The target is PhnG from Alphaproteobacteria, a subunit of alpha-D-ribose 1-methylphosphonate 5-triphosphate synthase. Its site combines several beta strands, one of which pairs with a strand of the binder, and a neighboring helix, with arginines scattered among hydrophobic side chains.

Target sequence: MALSGNGLDQTPDGNVATDIARRQRLLSVLARAPSKDLVSRWKQTGLDPSVELLRGPESGLVALQGRAGGTGQPFHVGEVSATRVTVRIGSGQVGHAMISGRDARKAQLVAVIDALAQDPGHAELVEREIVAPLEQLERAADARIRQETAATRVNFFTMVRGED

Starting design, a 76-residue minibinder: SLDAEGMSLADVAEEVIREVLGIEDEEQVERDGARLLMGLQAMADAEEGEVPPVNFIDADGEPVEIRIRNLFPSSN

Co-folded model of the target and the binder:
Amino acid sequence: MALSGNGLDQTPDGNVATDIARRQRLLSVLARAPSKDLVSRWKQTGLDPSVELLRGPESGLVALQGRAGGTGQPFHVGEVSATRVTVRIGSGQVGHAMISGRDARKAQLVAVIDALAQDPGHAELVEREIVAPLEQLERAADARIRQETAATRVNFFTMVRGED
Amino acid sequence: SLDAEGMSLADVAEEVIREVLGIEDEEQVERDGARLLMGLQAMADAEEGEVPPVNFIDADGEPVEIRIRNLFPSSN
């Protein structure tokens, strides 16, 4: 067995892009998961890491503003209530969460899972026991809902469009 | 403020992609929604509510920049 040369070509293939995509998926799955399903999957892991709150939980508004092209006037898109939290787990990783509404328990749990997903000792377990099962539940539920309920979606942007 | 009746931030992000950018391709909605959600997540870490804006192409092919600002008490 021989060591290859050093890994000098440090990431021309985009290891950062792969990590970003993984985190985007994790955040999307966890953000969509109902609190009861998230809590159930969490409990099944049996994990109990130590957790230090670095910020929050705190709730507030997040405002979105759009701008078309480099010359367009800014326009208000909307505001949403959200809760944010930042934690450090005992192995040293820092996790963040931003969850709609005021569900501080969900926000903290998402932040802890985000931190664990960055820990090599837990990343595979988080994927296998939490993220992949929740994603599967979401996709099954979405297929039923799309088939049955497309007409009932509420257009929450209606109030901001009329007079730009 | 928006009353997102049972909507997650991921759902809100996708709805912005649909309604503001006019995107109807659901695969594109998912991809662009995930990028906007990452911008929203970056607000969780923002000291003073500053995150880079997120850039998109709307249904007409025009660039649209979405800026995210937070109004959390600890960021004022």

All structures and all shifts in binding described here come from prediction, not from measurement.

## Design 1: I66N

I66N puts a polar amide on the binder's second strand, where isoleucine rests against target L64. The predicted result against the starting design: far worse.

The variant cannot be placed on the target with confidence, so its contacts are unknown. Asparagine is less hydrophobic than isoleucine and less suited to a beta strand, so it may undermine both the contact with target L64 and the strand itself.

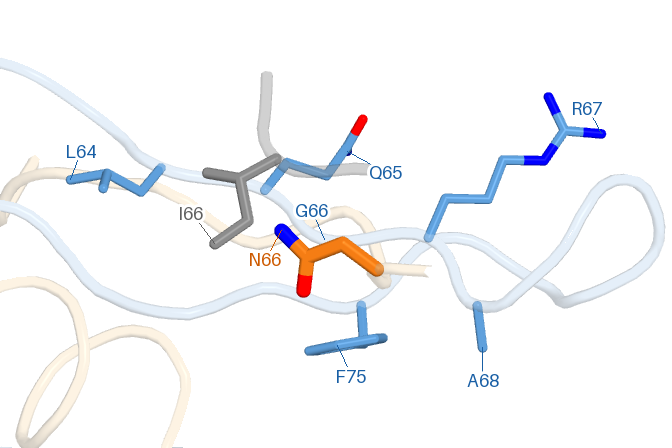
I66N laid onto the starting design's pose, with the old side chain in gray, the new one in orange and target residues L64 to A68 and F75 in blue. Only one of the repeated predictions is pictured each time, with dashes for its possible hydrogen bonds; the text counts only contacts that most of the models share.

## Design 2: D11W

D11, in the binder's first helix, forms a salt bridge with target R32. Following D11W, the target is expected to be bound less well than by the starting design.

Tryptophan finds no lasting contact, and the missing charge pair is the likely cost. Elsewhere, binder E65 gains a salt bridge to target R67, while binder E15, E19 and Q41 lose their respective links to target R153, F157 and the M98 backbone.

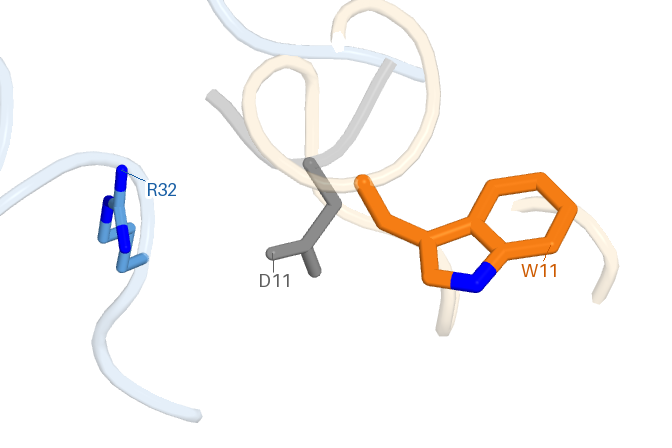
D11W beside target R32.

## Design 3: D11L

D11L replaces the same aspartate, the partner of target R32, with a branched aliphatic residue. Should the binder carry it, its predicted affinity will fall sharply below that of the starting design.

Leucine also fails to engage the target, though binder P63 now lies against target G69. Both replacements remove the negative charge, which suggests that the arginine needs an acidic partner here. The contacts do not explain why leucine fares worse than tryptophan.

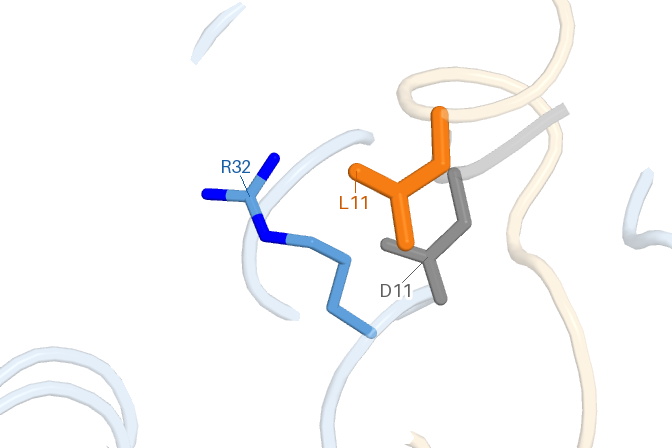
D11L beside target R32.

## Design 4: M7F

Binder loop residue M7 hydrogen bonds to target S100 through its backbone. Relative to the starting design, M7F is predicted to disfavor complex formation.

The backbone bond survives, but binder E15 and E19 part from target R153 and F157. A rigid ring may suit this loop less well than a flexible chain, although the local contacts show no clear cause.

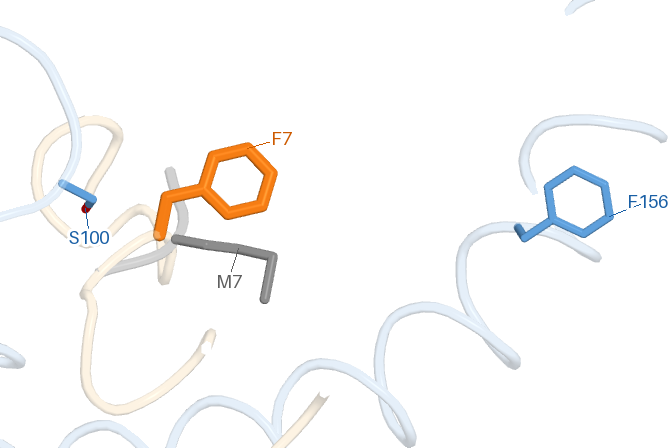
M7F with target S100 and F156.

## Design 5: E65R

E65R reverses a charge on the binder's second strand, where the backbone pairs with that of target R67. In terms of computed binding, it is neither a gain nor a loss against the starting design.

Arginine keeps the pairing, which probably explains the tolerance, since main-chain bonds need no particular charge. Binder D3 picks up target V80 and binder A44 reaches target T86 and H96, while binder E19 leaves target F157.

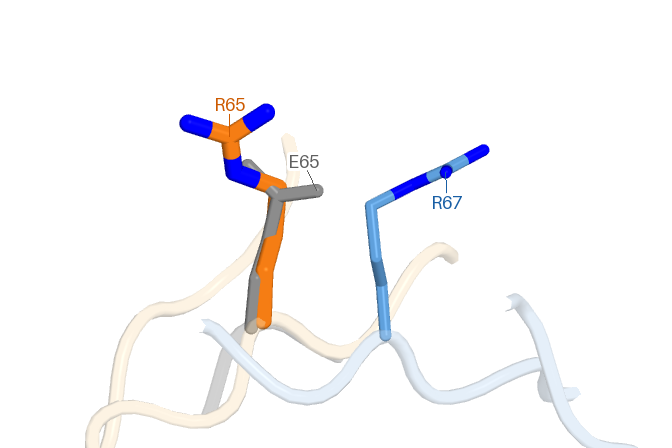
E65R with target R67.

## Design 6: L2W

L2, in the binder's opening loop, lies against target E79 and F156. For the modelled complex, L2W is an affinity-neutral change from the starting design.

Tryptophan settles on target V80 instead, perhaps trading one modest contact for another. The links from binder E15 and E19 to target R153 and F157 disappear here without penalty, so their loss alone is unlikely to explain M7F.

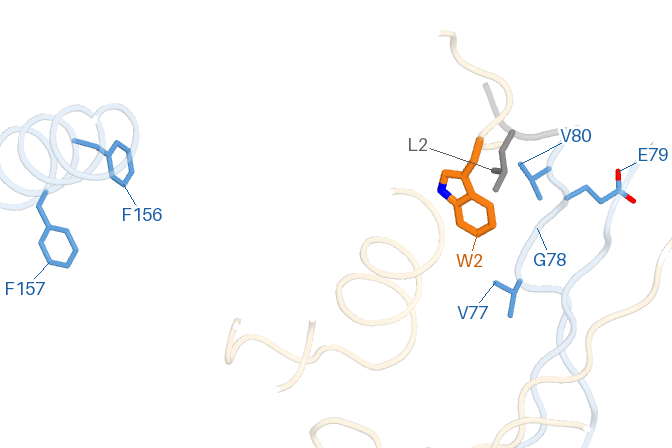
L2W with target V77 to V80, F156 and F157.

## Design 7: P63Y

P63Y alters the binder's second strand where it makes a main-chain hydrogen bond to target G69. The predicted result against the starting design: equivalent.

Tyrosine makes the same bond, so the proline ring appears unnecessary for it. Binder E15 and E19 again let go of their target partners.

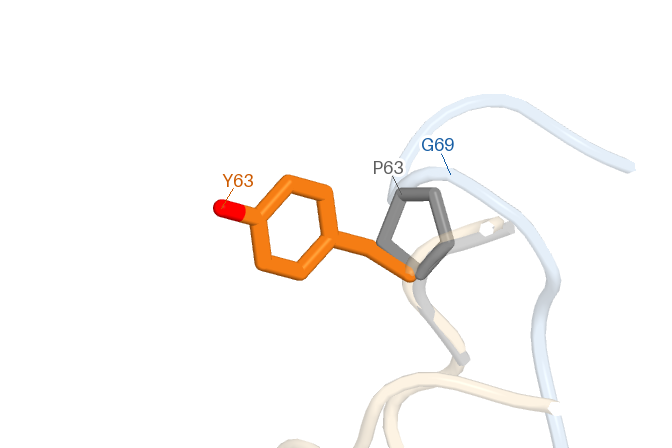
P63Y with target G69.

## Design 8: S8M

S8 sits just before the binder's first helix and only grazes target A31, R32 and S100. Following S8M, the target is predicted to be bound far more weakly than by the starting design.

Methionine leans on target R32, and binder L9, V12 and P63 gain contacts with target S100, V80 and G69, while binder E15 and E19 lose theirs. These shifts do not account for so large a drop. Serine often caps the start of a helix, so methionine may remove a cap or crowd a tight spot.

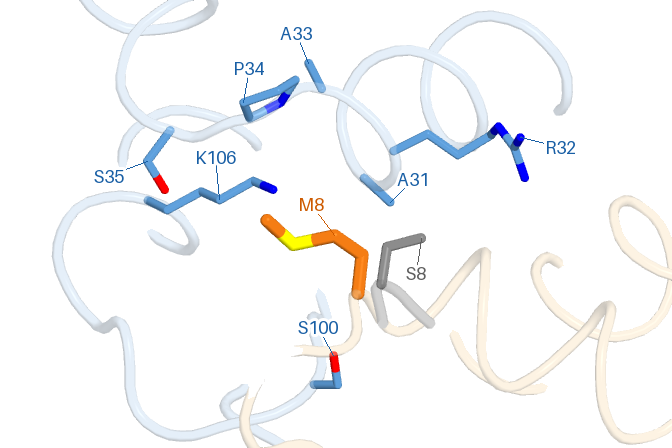
S8M with target A31 to S35, S100 and K106.

## Design 9: S1P

The binder's first residue, S1, lightly brushes target L61 and E79. Should the binder carry S1P, its affinity is expected to hold steady at the starting level.

Proline makes no persistent contact and the rest of the interface is unchanged, as would suit a loose chain end that contributes little.

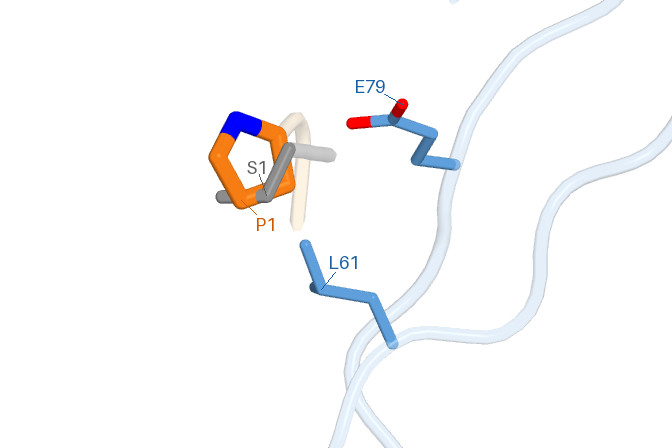
S1P with target L61 and E79.

## Design 10: L40V

L40, in the binder's second helix, has only glancing contact with target V62 and M98. Relative to the starting design, L40V is computed to make complex formation less favorable.

Valine rests on target M98. Binder L36 leaves target L64 as binder I68 meets it, binder A44 and E65 gain bonds to target H96 and R67, and binder E15 loses its salt bridge. Valine is shorter than leucine and a poorer helix former, so the cost may lie in the binder's own packing.

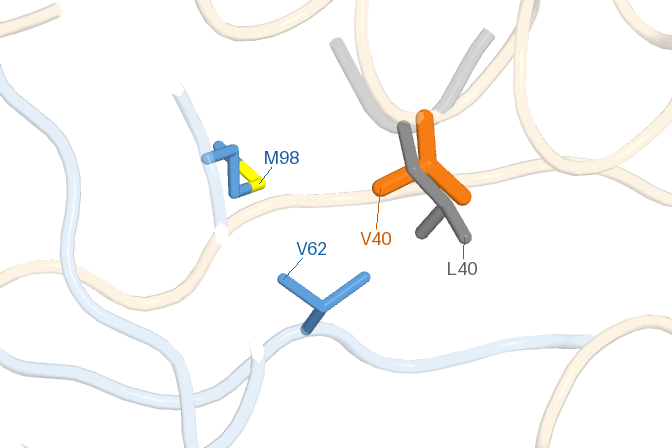
L40V with target V62 and M98.

## Design 11: F72Q

F72, in the binder's closing loop, spreads over target E58, S59, G60, V62, A82, R84 and M98. In terms of predicted binding, F72Q leaves the binder level with the starting design.

Glutamine gives up that packing and takes over the backbone bond to target L61 from binder L71. That leucine now covers target G60, V62 and R84, which may compensate for the missing ring. Binder E15 and E19 again disengage.

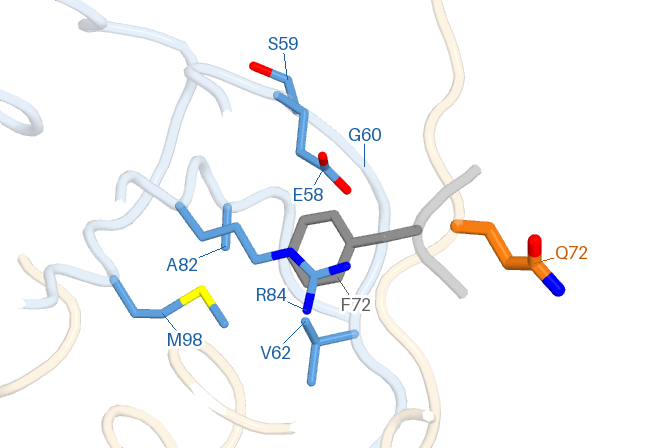
F72Q with target E58 to G60, V62, A82, R84 and M98.

## Design 12: D45P

D45 lies in the loop after the binder's second helix, against target H96. For the binder in complex with the target, D45P is predicted to enhance affinity over the starting design.

Proline stays on target H96 and adds a backbone hydrogen bond to target R55. Its ring restricts the main chain and may hold the loop in a shape that presents a carbonyl to the arginine. D45P is carried forward, and this variant becomes the best design so far.

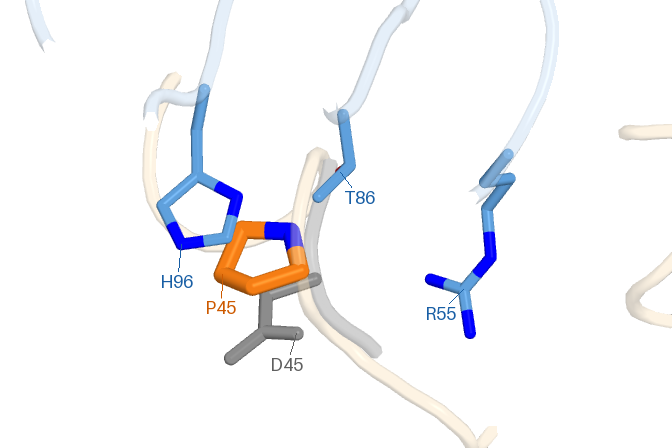
D45P with target R55, T86 and H96.

## Design 13: M7Q

M7Q places a polar side chain on the binder loop residue whose backbone bonds to target S100. The predicted result against the best design so far: about the same.

That bond remains, although binder A44 loses its own to target R55. Glutamine is unbranched and flexible like methionine, which may be why it is tolerated where phenylalanine is not.

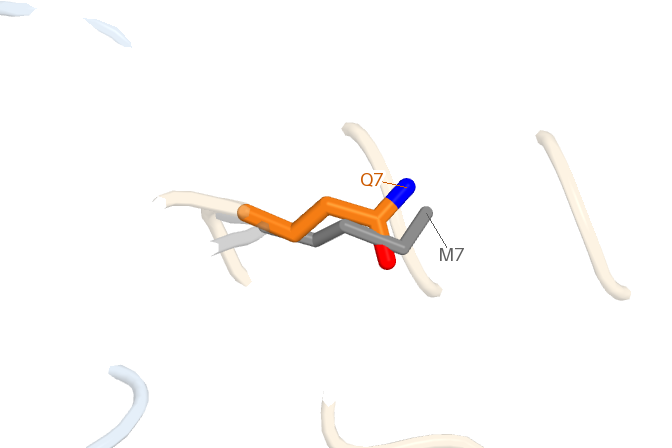
M7Q, with no target residue near enough to be drawn.

## Design 14: L37F

In the best design so far, L37 of the binder's second helix touches target S28. Following L37F, the target is expected to be bound more tightly.

Phenylalanine reaches across target L27, S28 and A31. Binder M38 also gains contact with target L27, and binder V16 with target F156. The broad ring probably covers more of the target helix, where small serine and alanine side chains leave room for it. L37F is kept alongside D45P.

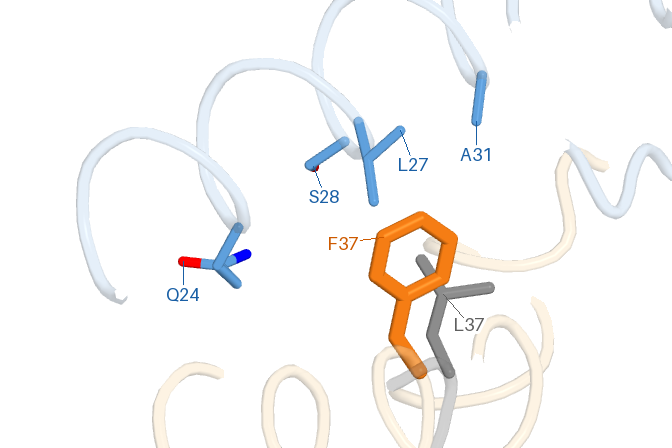
L37F with target Q24, L27, S28 and A31.

## Design 15: F72M

F72M substitutes a flexible hydrophobic chain for the binder ring lying on target E58 to G60, V62, A82, R84 and M98. Should the binder carry it, its modelled affinity will stay close to that of the best design so far.

Methionine retains only target G60. Binder L36 replaces binder I68 against target L64, and binder V16 and P45 lose their links to target F156 and R55. Together with F72Q, this suggests that the ring contributes less than its wide footprint implies. The binder keeps F72.

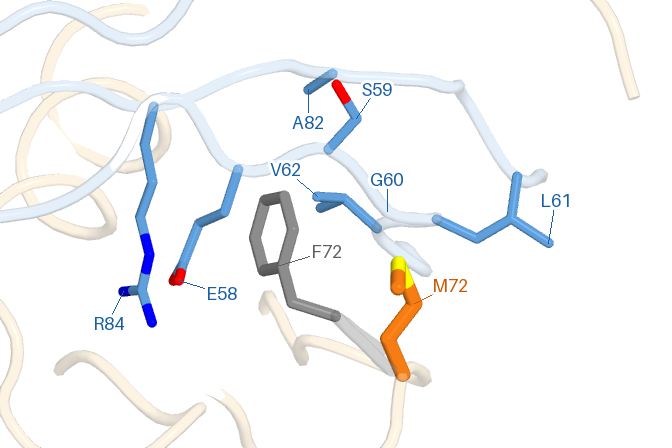
F72M with target E58 to V62, A82 and R84.

## Design 16: A4F

A4, in the binder's opening loop, scarcely reaches target V80. Relative to the best design so far, A4F is predicted to favor complex formation.

Phenylalanine nestles against target L64, G78, E79 and V80, and binder L2 now pairs its backbone with target V77. Binder E15 loses its salt bridge, and binder V16 and L71 no longer pack against target F156 and L61. The ring likely fills a partly hydrophobic patch that alanine leaves open, anchoring the loop. A4F is kept.

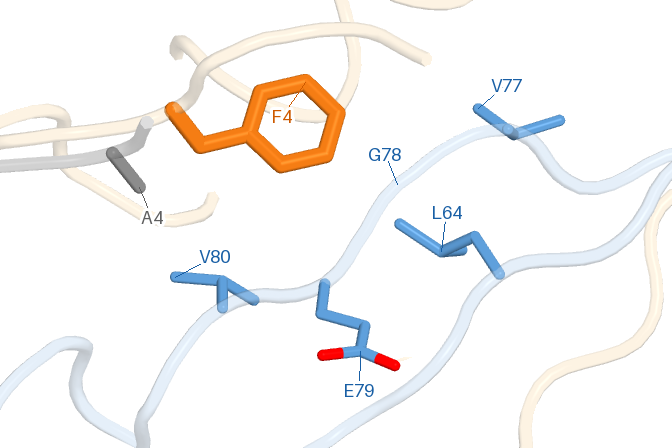
A4F with target L64 and V77 to V80.

## The best design and what the target wants

The best design overall combines A4F, L37F and D45P. It is predicted to bind far better than the starting design, and its interface is modelled with confidence.

Its sequence: SLDFEGMSLADVAEEVIREVLGIEDEEQVERDGARLFMGLQAMAPAEEGEVPPVNFIDADGEPVEIRIRNLFPSSN

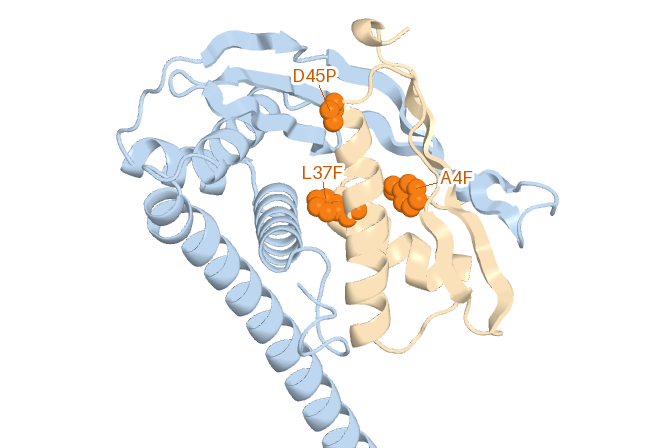
The whole final complex, with the target in pale blue, the binder in pale orange and the side chains from A4F, L37F and D45P as orange spheres.

The predictions favor a binder whose strand pairs, through the backbones of positions 63, 65, 67, 69 and 71, with target G69, R67, Q65, A63 and L61. Binder positions 63 and 65 accept quite different side chains, whereas position 66 appears to need a hydrophobic strand former such as isoleucine.

Around that strand, they favor aromatic rings at binder position 4, against target L64 and G78 to V80, and at binder position 37, against target L27, S28 and A31. They also favor proline at binder position 45, near target R55 and H96, and an acidic residue at binder position 11, facing target R32. Binder L9 and Q41 both engage target M98, but no design tests them.

The changes to avoid in the binder are hydrophobic replacements for D11, asparagine at 66, a long side chain in place of the small S8, a ring in place of a flexible chain at 7, and valine for L40. Binder positions 1, 2 and 72 tolerate the substitutions tried, with no predicted gain.